# Varying an antibody Fv against a halobacterial TusA protein

The target, a sulfurtransferase TusA family protein from Halobacteria: MTRVDVRGEVCPRPALIVRQRLSELEAGDELLVRGDYPPAERNLSRMCRKRGFAVEKTDGGTAGDDFELLVEVTEGAEIPEA

The starting antibody Fv: VH: QVQLQESGPGLVKPSETLSLTCTVSGFSMSLYYLHWVRQAPGKGLEWLGVIEGDSTTDYNTPFTSRLTISVDTSKNQFSLKLSSVTAADTAVYYCARFDSAAFGHWGQGTLVTVSS VL: EIVLTQSPDFQSVTPKEKVTITCRASQSVRKYLHWYQQKPDQSPKLLIKHASTLESGIPSRFSGSGSGTDFTLTINSLEAEDAATYYCQQSYSNLLTFGQGTKLEIK

Co-folded model of the target and the binder:
Amino acid sequence: MTRVDVRGEVCPRPALIVRQRLSELEAGDELLVRGDYPPAERNLSRMCRKRGFAVEKTDGGTAGDDFELLVEVTEGAEIPEA
Amino acid sequence: QVQLQESGPGLVKPSETLSLTCTVSGFSMSLYYLHWVRQAPGKGLEWLGVIEGDSTTDYNTPFTSRLTISVDTSKNQFSLKLSSVTAADTAVYYCARFDSAAFGHWGQGTLVTVSS
Amino acid sequence: EIVLTQSPDFQSVTPKEKVTITCRASQSVRKYLHWYQQKPDQSPKLLIKHASTLESGIPSRFSGSGSGTDFTLTINSLEAEDAATYYCQQSYSNLLTFGQGTKLEIK
Repeated sequence: MTRVDVRGEVCPRPALIVRQRLSELEAGDELLVRGDYPPAERNLSRMCRKRGFAVEKTDGGTAGDDFELLVEVTEGAEIPEA
Repeated sequence: QVQLQESGPGLVKPSETLSLTCTVSGFSMSLYYLHWVRQAPGKGLEWLGVIEGDSTTDYNTPFTSRLTISVDTSKNQFSLKLSSVTAADTAVYYCARFDSAAFGHWGQGTLVTVSS
Repeated sequence: EIVLTQSPDFQSVTPKEKVTITCRASQSVRKYLHWYQQKPDQSPKLLIKHASTLESGIPSRFSGSGSGTDFTLTINSLEAEDAATYYCQQSYSNLLTFGQGTKLEIK
């Protein structure tokens, strides 16, 4: 499982970082995203779902105002270019 | 260098559609969030909405039924259309790039007057 | 909607004086509060981001402080070119909002 930490990052950088990491994955792979900027949670979820990725908010081990998203590369996902 | 430039008609009749274009250079539109902000004469700044390179948009609540923001990455442009305009829509319209969660780069602004 | 209320609306000030402008948010915006300067017939210019970080190229006489709901922009020794309208703006919410503005004039 690939992990990416975007805590301390604010728009547009969380999306740029996550897009780059998604471009390296294949169907069946997962990306765990951790962040702390509230607008980024919604923006990342929308970006990923629009491309066909499965997205689930998880809360295992997070503290305070942090968010955690589990992004799954489905067979139909449109993987972004690097 | 990052640059943004608004263009479009300066005069629009009531009930018609206000249409503006922002031409950008010095960065890739597909990687950024791009905004429209306006300012009525003598008044404060009002956020209108945002678009990212994949055409995902958000609009400020009063504008959800009238505002359309679109992007054409092949021309390095994004556009604003505001339908059914009235005198209350007379303002200077700015395009801006959202960087580090703040508006670090602005166009010069263009005045649009809504008048018969 | 997060409402930002600035104080004062208007202030006439003498050069070299210290000027303080406040911005109060209707709910916490944590540190996601920014300050802009706008001179007549010009675009807004980012001065301070994230409550206290001075933007590159902005004179050090400008500073910002605060978090949560109460924020302050300070100009430590006012210059004539600082006559402008100042706006706070929050990016804690996807619905971005600005304060109503504070106009500074030089006596």

The site combines helical residues, including Pro12, Leu16, Arg19, Pro38, Arg42 and Arg46, with loop residues Val10, Cys11, Asp36, Tyr37 and Asp65. Binder residues carry H: or L: for the heavy or light chain, and target residues have no prefix. Numbering runs sequentially along each chain.

All structures and outcomes here are computed predictions, not measurements.

## Trial 1: H:L31D

In CDR-H1, H:Leu31 rests against Leu16. Does aspartate weaken or strengthen binding?

Result: It strengthens predicted binding, and this variant becomes the running best. H:Asp31 keeps the Leu16 contact and adds a salt bridge to Arg19, the likely source of the gain.

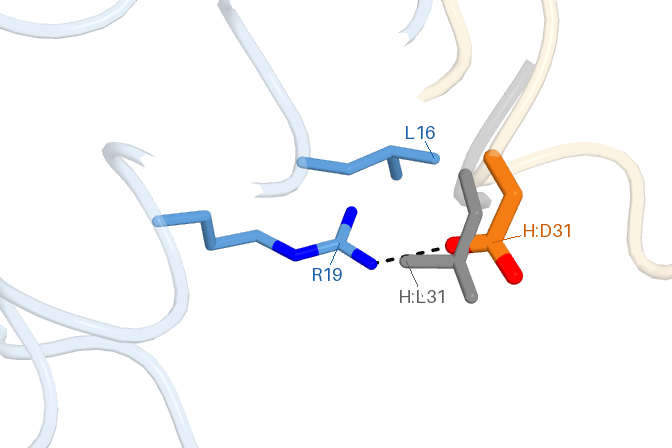
H:L31D with Leu16 and Arg19, showing the old side chain in gray, the new in orange and target residues in blue. Here and below, any dashes link polar atoms that lie close in one sampled model; the text counts only contacts that most of the models share.

## Trial 2: H:A101S

H:Ala101 in CDR-H3 touches Val10 and shares a backbone hydrogen bond with Cys11. How does serine alter recognition?

Result: Predicted recognition worsens sharply, so alanine stays. The Val10 contact survives, but the Cys11 bond disappears. Perhaps the added hydroxyl disturbs the close approach of the backbones.

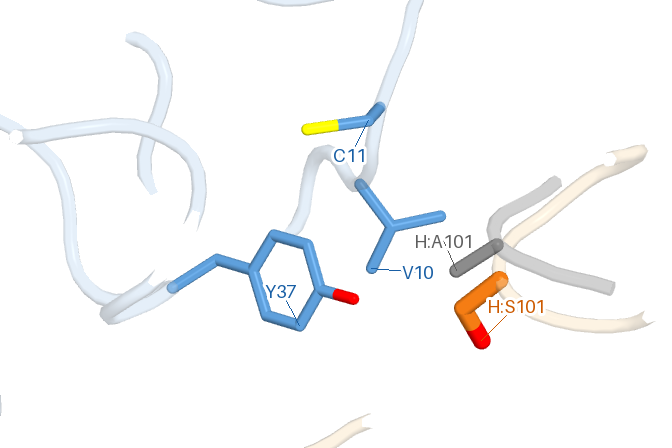
H:A101S with Val10, Cys11 and Tyr37.

## Trial 3: H:F98V

H:Phe98 in CDR-H3 lies against Cys11. Should valine go into the affinity-maturation round?

Result: Yes; it is predicted to boost binding and joins the running best. Valine still touches Cys11, L:Ser91 gains a hydrogen bond to Tyr37, and H:Asp54 stops packing against Lys50. The smaller side chain may let the loops settle differently.

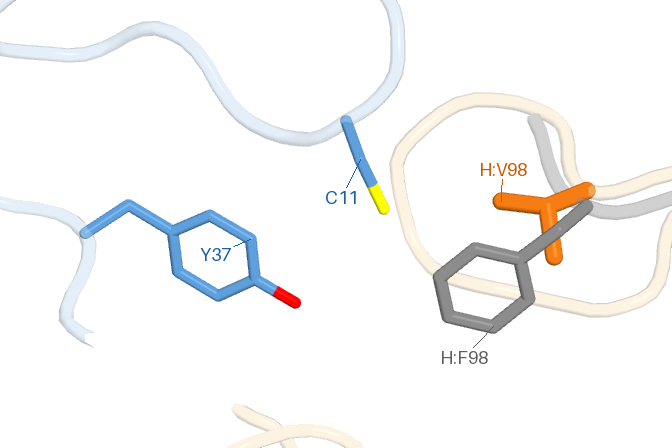
H:F98V with Cys11 and Tyr37.

## Trial 4: H:D58W

H:Asp58 in CDR-H2 forms salt bridges with Arg42 and Arg46. Does tryptophan weaken or strengthen binding?

Result: It greatly weakens predicted binding, and aspartate stays. The variant cannot be placed reliably on the target, plausibly because a bulky neutral ring cannot balance the arginines' charge.

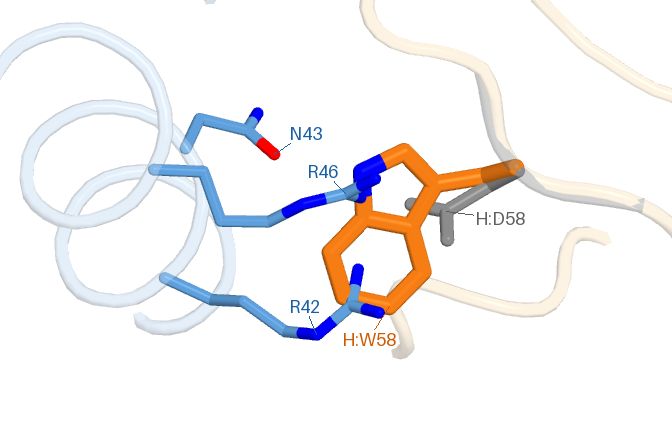
H:D58W overlaid on the earlier design's pose, with Arg42, Asn43 and Arg46.

## Trial 5: H:D99V

H:Asp99 in CDR-H3 only grazes Cys11. How does valine alter recognition?

Result: Modelled recognition is far worse, so the mutation is dropped. Valine also grazes Cys11, and H:Asp54 regains its packing against Lys50. These contacts do not explain the loss.

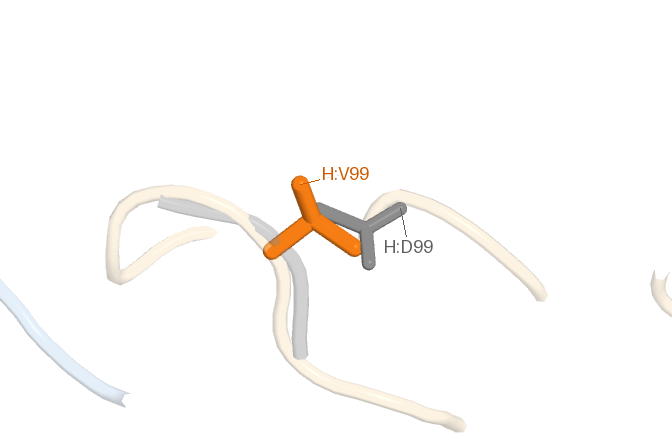
H:D99V, with no target residue near enough to draw.

## Trial 6: L:Y92W

L:Tyr92 in CDR-L3 sits against Pro38 and Asp65, hydrogen-bonding to the latter. Should tryptophan go forward?

Result: No; it is predicted to undermine binding. The packing persists, but the bond to Asp65 goes, as does that from L:Arg30 to the Asp36 backbone. This suggests that the tyrosine hydroxyl matters.

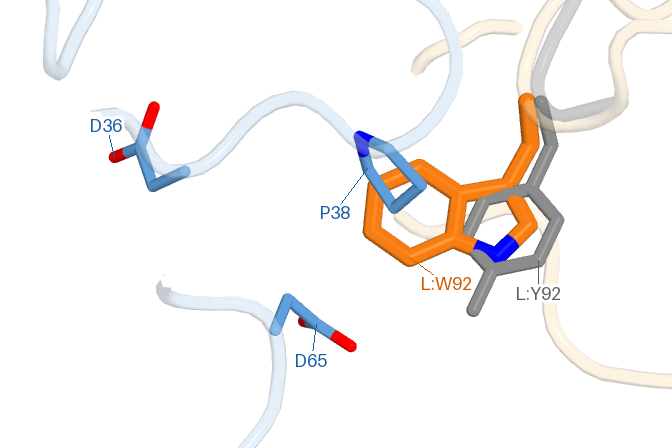
L:Y92W with Asp36, Pro38 and Asp65.

## Trial 7: H:D31L + H:D54G

H:Asp31 touches Leu16 and pairs with Arg19, while H:Asp54 in CDR-H2 bonds to Lys50 through its backbone. Do leucine and glycine weaken or strengthen binding?

Result: Neither; predicted binding is about steady, and the running best stands. The Arg19 bridge and the H:Ser100 bond to Cys11 vanish, and H:Gly54 has no lasting contact. New hydrogen bonds may compensate: H:Glu52 reaches Asn43, H:Ser55 reaches Lys50, and L:Asn94 switches from Asn43 to the Pro39 backbone.

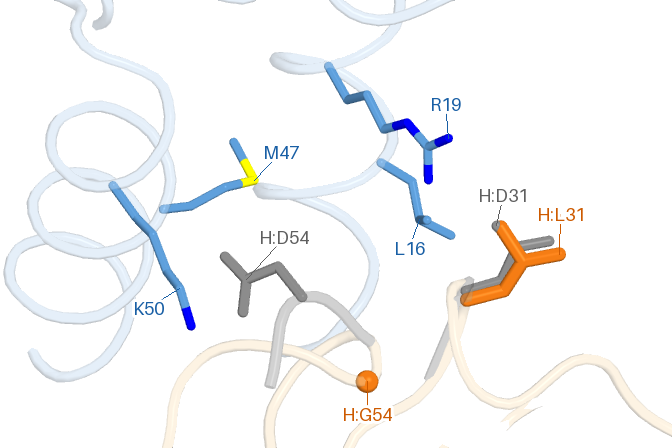
H:D31L + H:D54G with Leu16, Arg19, Met47 and Lys50.

## Trial 8: H:T57Y + L:S91I

The backbone of H:Thr57 in CDR-H2 bonds to Arg46. L:Ser91 in CDR-L3 bonds to Tyr37 through both backbone and side chain. How do tyrosine and isoleucine alter recognition?

Result: Predicted recognition worsens greatly, and neither is kept. The backbone bonds remain, but L:Ile91 trades the hydroxyl bond for packing against Tyr37, and L:Asn94 loses its bond to Asn43. Those polar losses may be responsible, though neither mutation is tested alone.

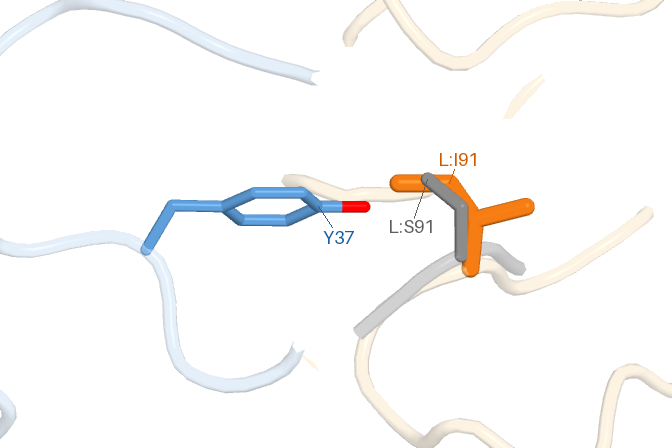
L:S91I with Tyr37.

## Trial 9: H:E52F + H:T56L

In CDR-H2, H:Glu52 just brushes Asn43, and H:Thr56 leans on Arg46. Should phenylalanine and leucine enter affinity maturation?

Result: Yes; the pair improves predicted binding and joins the running best. H:Phe52 meets Ala15, and H:Leu56 spans Arg46 and Met47. Covering this nonpolar helical surface probably outweighs losing the H:Asp54 bond to Lys50 and the H:Val98 packing against Cys11. The mutations' separate contributions are unknown.

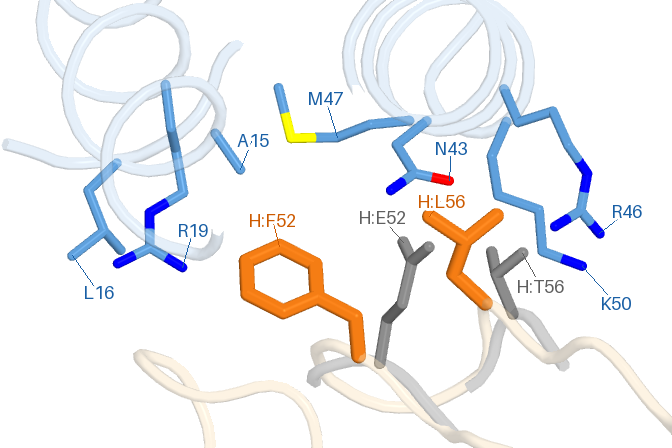
H:E52F + H:T56L with Ala15, Leu16, Arg19, Asn43, Arg46, Met47 and Lys50.

## Trial 10: H:S30Q

H:Ser30 in CDR-H1 hydrogen-bonds to Arg19 through its backbone. Does glutamine weaken or strengthen binding?

Result: Neither; computed binding hardly moves, and serine stays. Glutamine makes the same backbone bond, which probably explains why the side chain matters little.

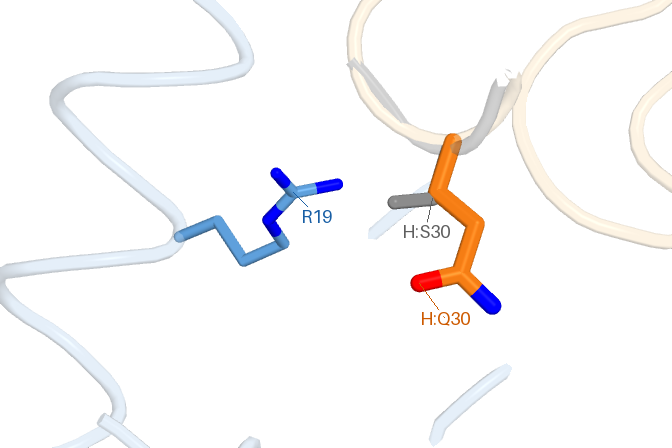
H:S30Q with Arg19.

## Trial 11: H:L56S + L:Y92R

H:Leu56 covers Arg46 and Met47, while L:Tyr92 touches Pro38 and bonds to Asp65. How do serine and arginine alter recognition?

Result: Predicted recognition is much poorer, so both are dropped. L:Arg92 keeps Pro38 and forms a salt bridge with Asp65, while H:Ser56 keeps Arg46 but loses Met47. H:Phe52 shifts from Ala15 to Asn43, and H:Asp54 regains its Lys50 bond. The new polar contacts apparently cannot repay the lost packing, though either mutation could be at fault.

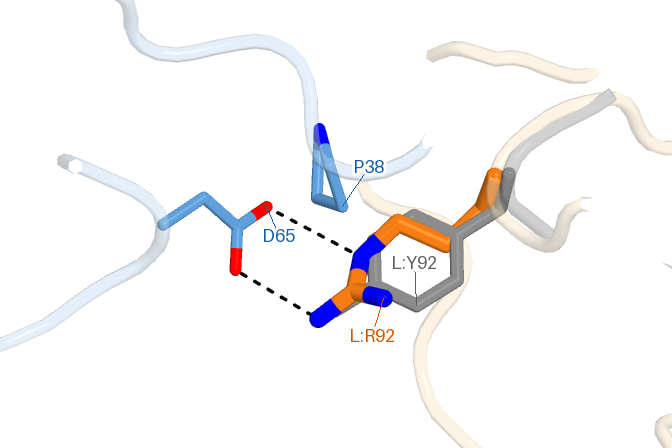
L:Y92R with Pro38 and Asp65.

## Trial 12: H:S100Y

H:Ser100 in CDR-H3 bonds to Cys11, backbone to backbone. Should tyrosine go into the maturation round?

Result: Optional; predicted binding seems unaffected, and the running best keeps serine. The bond persists and the ring adds no contact, suggesting that the backbone does the work here.

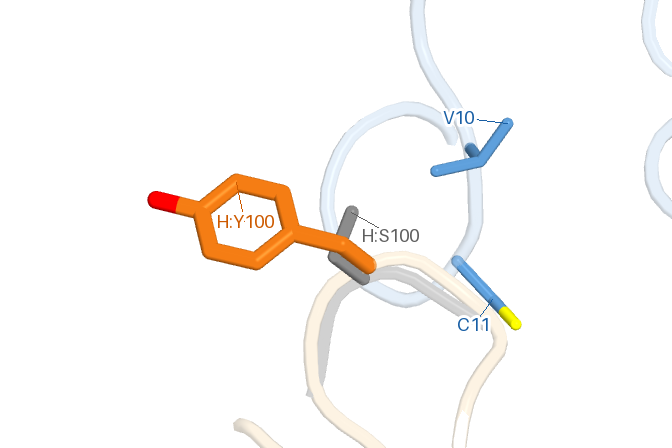
H:S100Y with Val10 and Cys11.

## Trial 13: L:Y32K + L:Y92R

L:Tyr32 in CDR-L1 nestles against Val10 and Tyr37, and L:Tyr92 against Pro38 and Asp65. Do lysine and arginine weaken or strengthen binding?

Result: They severely weaken predicted binding, and both tyrosines stay. No dependable arrangement of the complex emerges. Flexible, charged side chains may replace these rings poorly, but their individual effects cannot be separated.

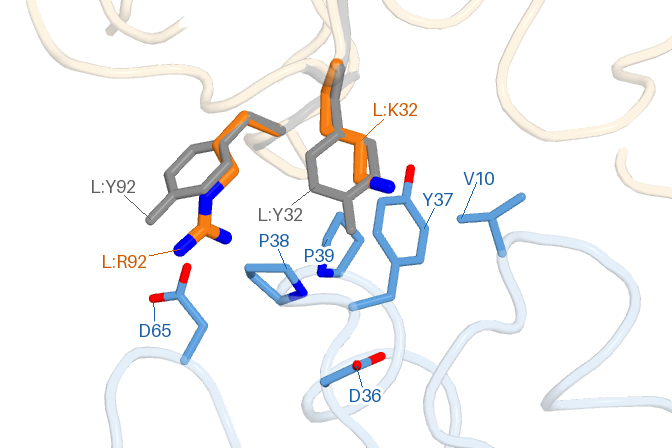
L:Y32K + L:Y92R overlaid on the earlier design's pose, with Val10, Asp36, Tyr37, Pro38, Pro39 and Asp65.

## Trial 14: H:Y33R

H:Tyr33 in CDR-H1 lies over Cys11 and Pro12. How does arginine alter recognition?

Result: Modelled recognition deteriorates steeply, so tyrosine remains. The binder's position becomes uncertain. A positive charge probably suits this nonpolar patch badly, especially in an arginine-rich site.

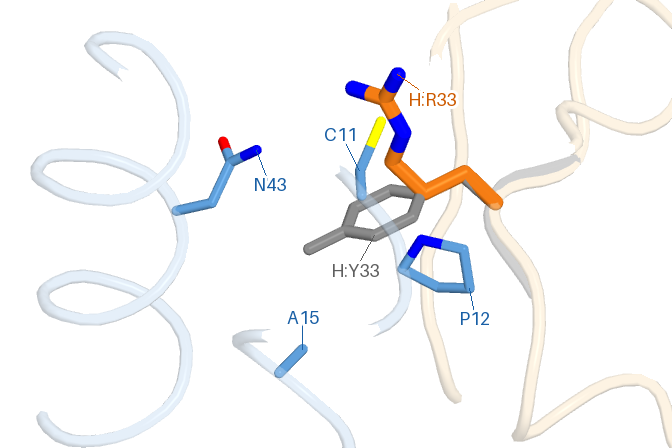
H:Y33R overlaid on the earlier design's pose, with Cys11, Pro12, Ala15 and Asn43.

## Trial 15: H:D31I

H:Asp31 contacts Leu16 and pairs with Arg19. Should isoleucine go forward?

Result: No; it is expected to reduce binding. Isoleucine keeps Leu16 but loses the salt bridge. Unlike in trial 7, no new bonds appear elsewhere, which may explain why the loss shows here.

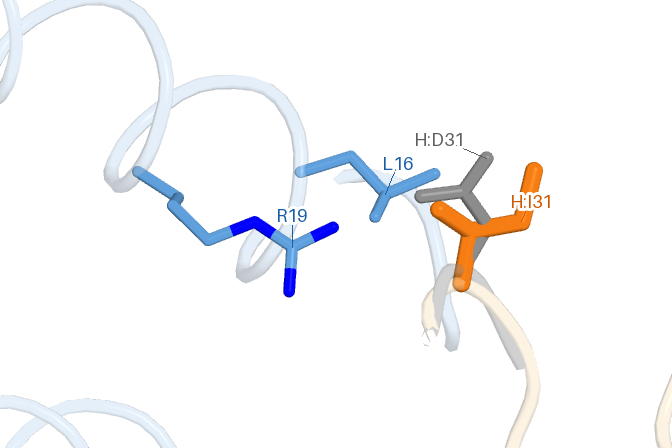
H:D31I with Leu16 and Arg19.

## Trial 16: H:V98F

H:Val98 now only skims Cys11 and Pro12. Does restoring phenylalanine weaken or strengthen binding?

Result: Neither; predicted binding is roughly level, and valine stays. The ring packs against Cys11, while L:Ser91 loses its side-chain bond to Tyr37. These effects may cancel, whereas in trial 3 valine allowed both contacts.

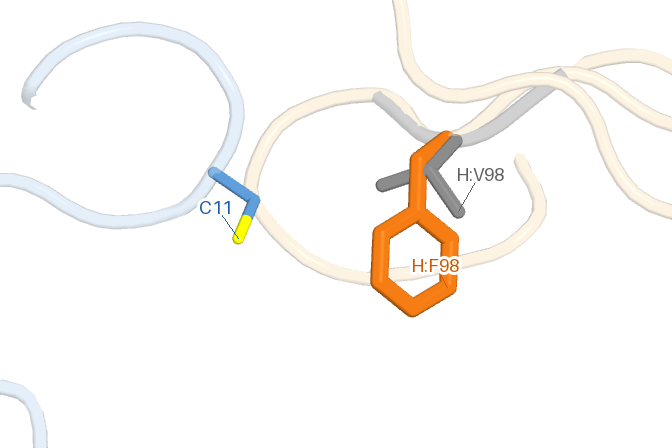
H:V98F with Cys11.

## The resulting design

The best design overall carries H:L31D + H:E52F + H:T56L + H:F98V. It is predicted to bind far better than the start, with a confidently modelled interface.

Its sequence: VH: QVQLQESGPGLVKPSETLSLTCTVSGFSMSDYYLHWVRQAPGKGLEWLGVIFGDSLTDYNTPFTSRLTISVDTSKNQFSLKLSSVTAADTAVYYCARVDSAAFGHWGQGTLVTVSS VL: EIVLTQSPDFQSVTPKEKVTITCRASQSVRKYLHWYQQKPDQSPKLLIKHASTLESGIPSRFSGSGSGTDFTLTINSLEAEDAATYYCQQSYSNLLTFGQGTKLEIK

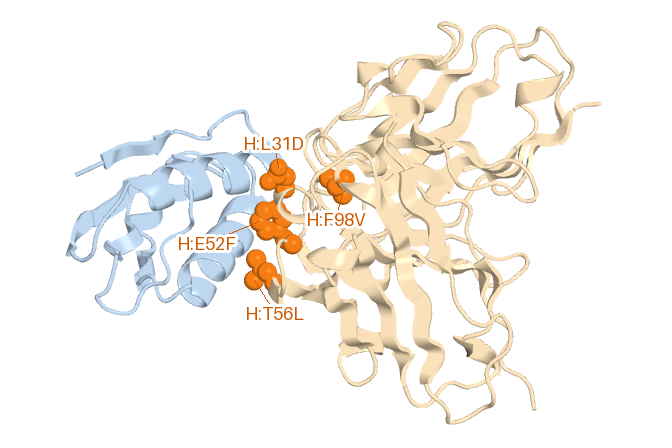
The final complex, with the target pale blue, the binder pale orange and side chains that differ from the start as orange spheres.

## What does this target want from a binder?

Along the helices, the predictions favor acids facing arginines: H:Asp31 for Arg19, and H:Asp58 for Arg42 and Arg46. They also favor the hydrophobic pair H:Phe52 and H:Leu56 over Ala15 and Met47.

Around Val10, Cys11 and Pro12, they favor aromatic H:Tyr33 and small H:Ala101, with the CDR-H3 backbone bonded to Cys11. H:Asp99 is preferred to valine for unclear reasons. In the light chain, L:Tyr92 supplies both a ring for Pro38 and a hydroxyl for Asp65. Aromatic L:Tyr32 and small, polar L:Ser91 appear to suit Tyr37, though that evidence comes from paired mutations.

Heavy-chain positions 30 and 100 tolerate the larger residues tried, and the preference at 98 depends on context. The predictions argue against replacing interface tyrosines with positive residues, exchanging the arginine-facing acids for hydrophobic ones, or adding even a hydroxyl to H:Ala101.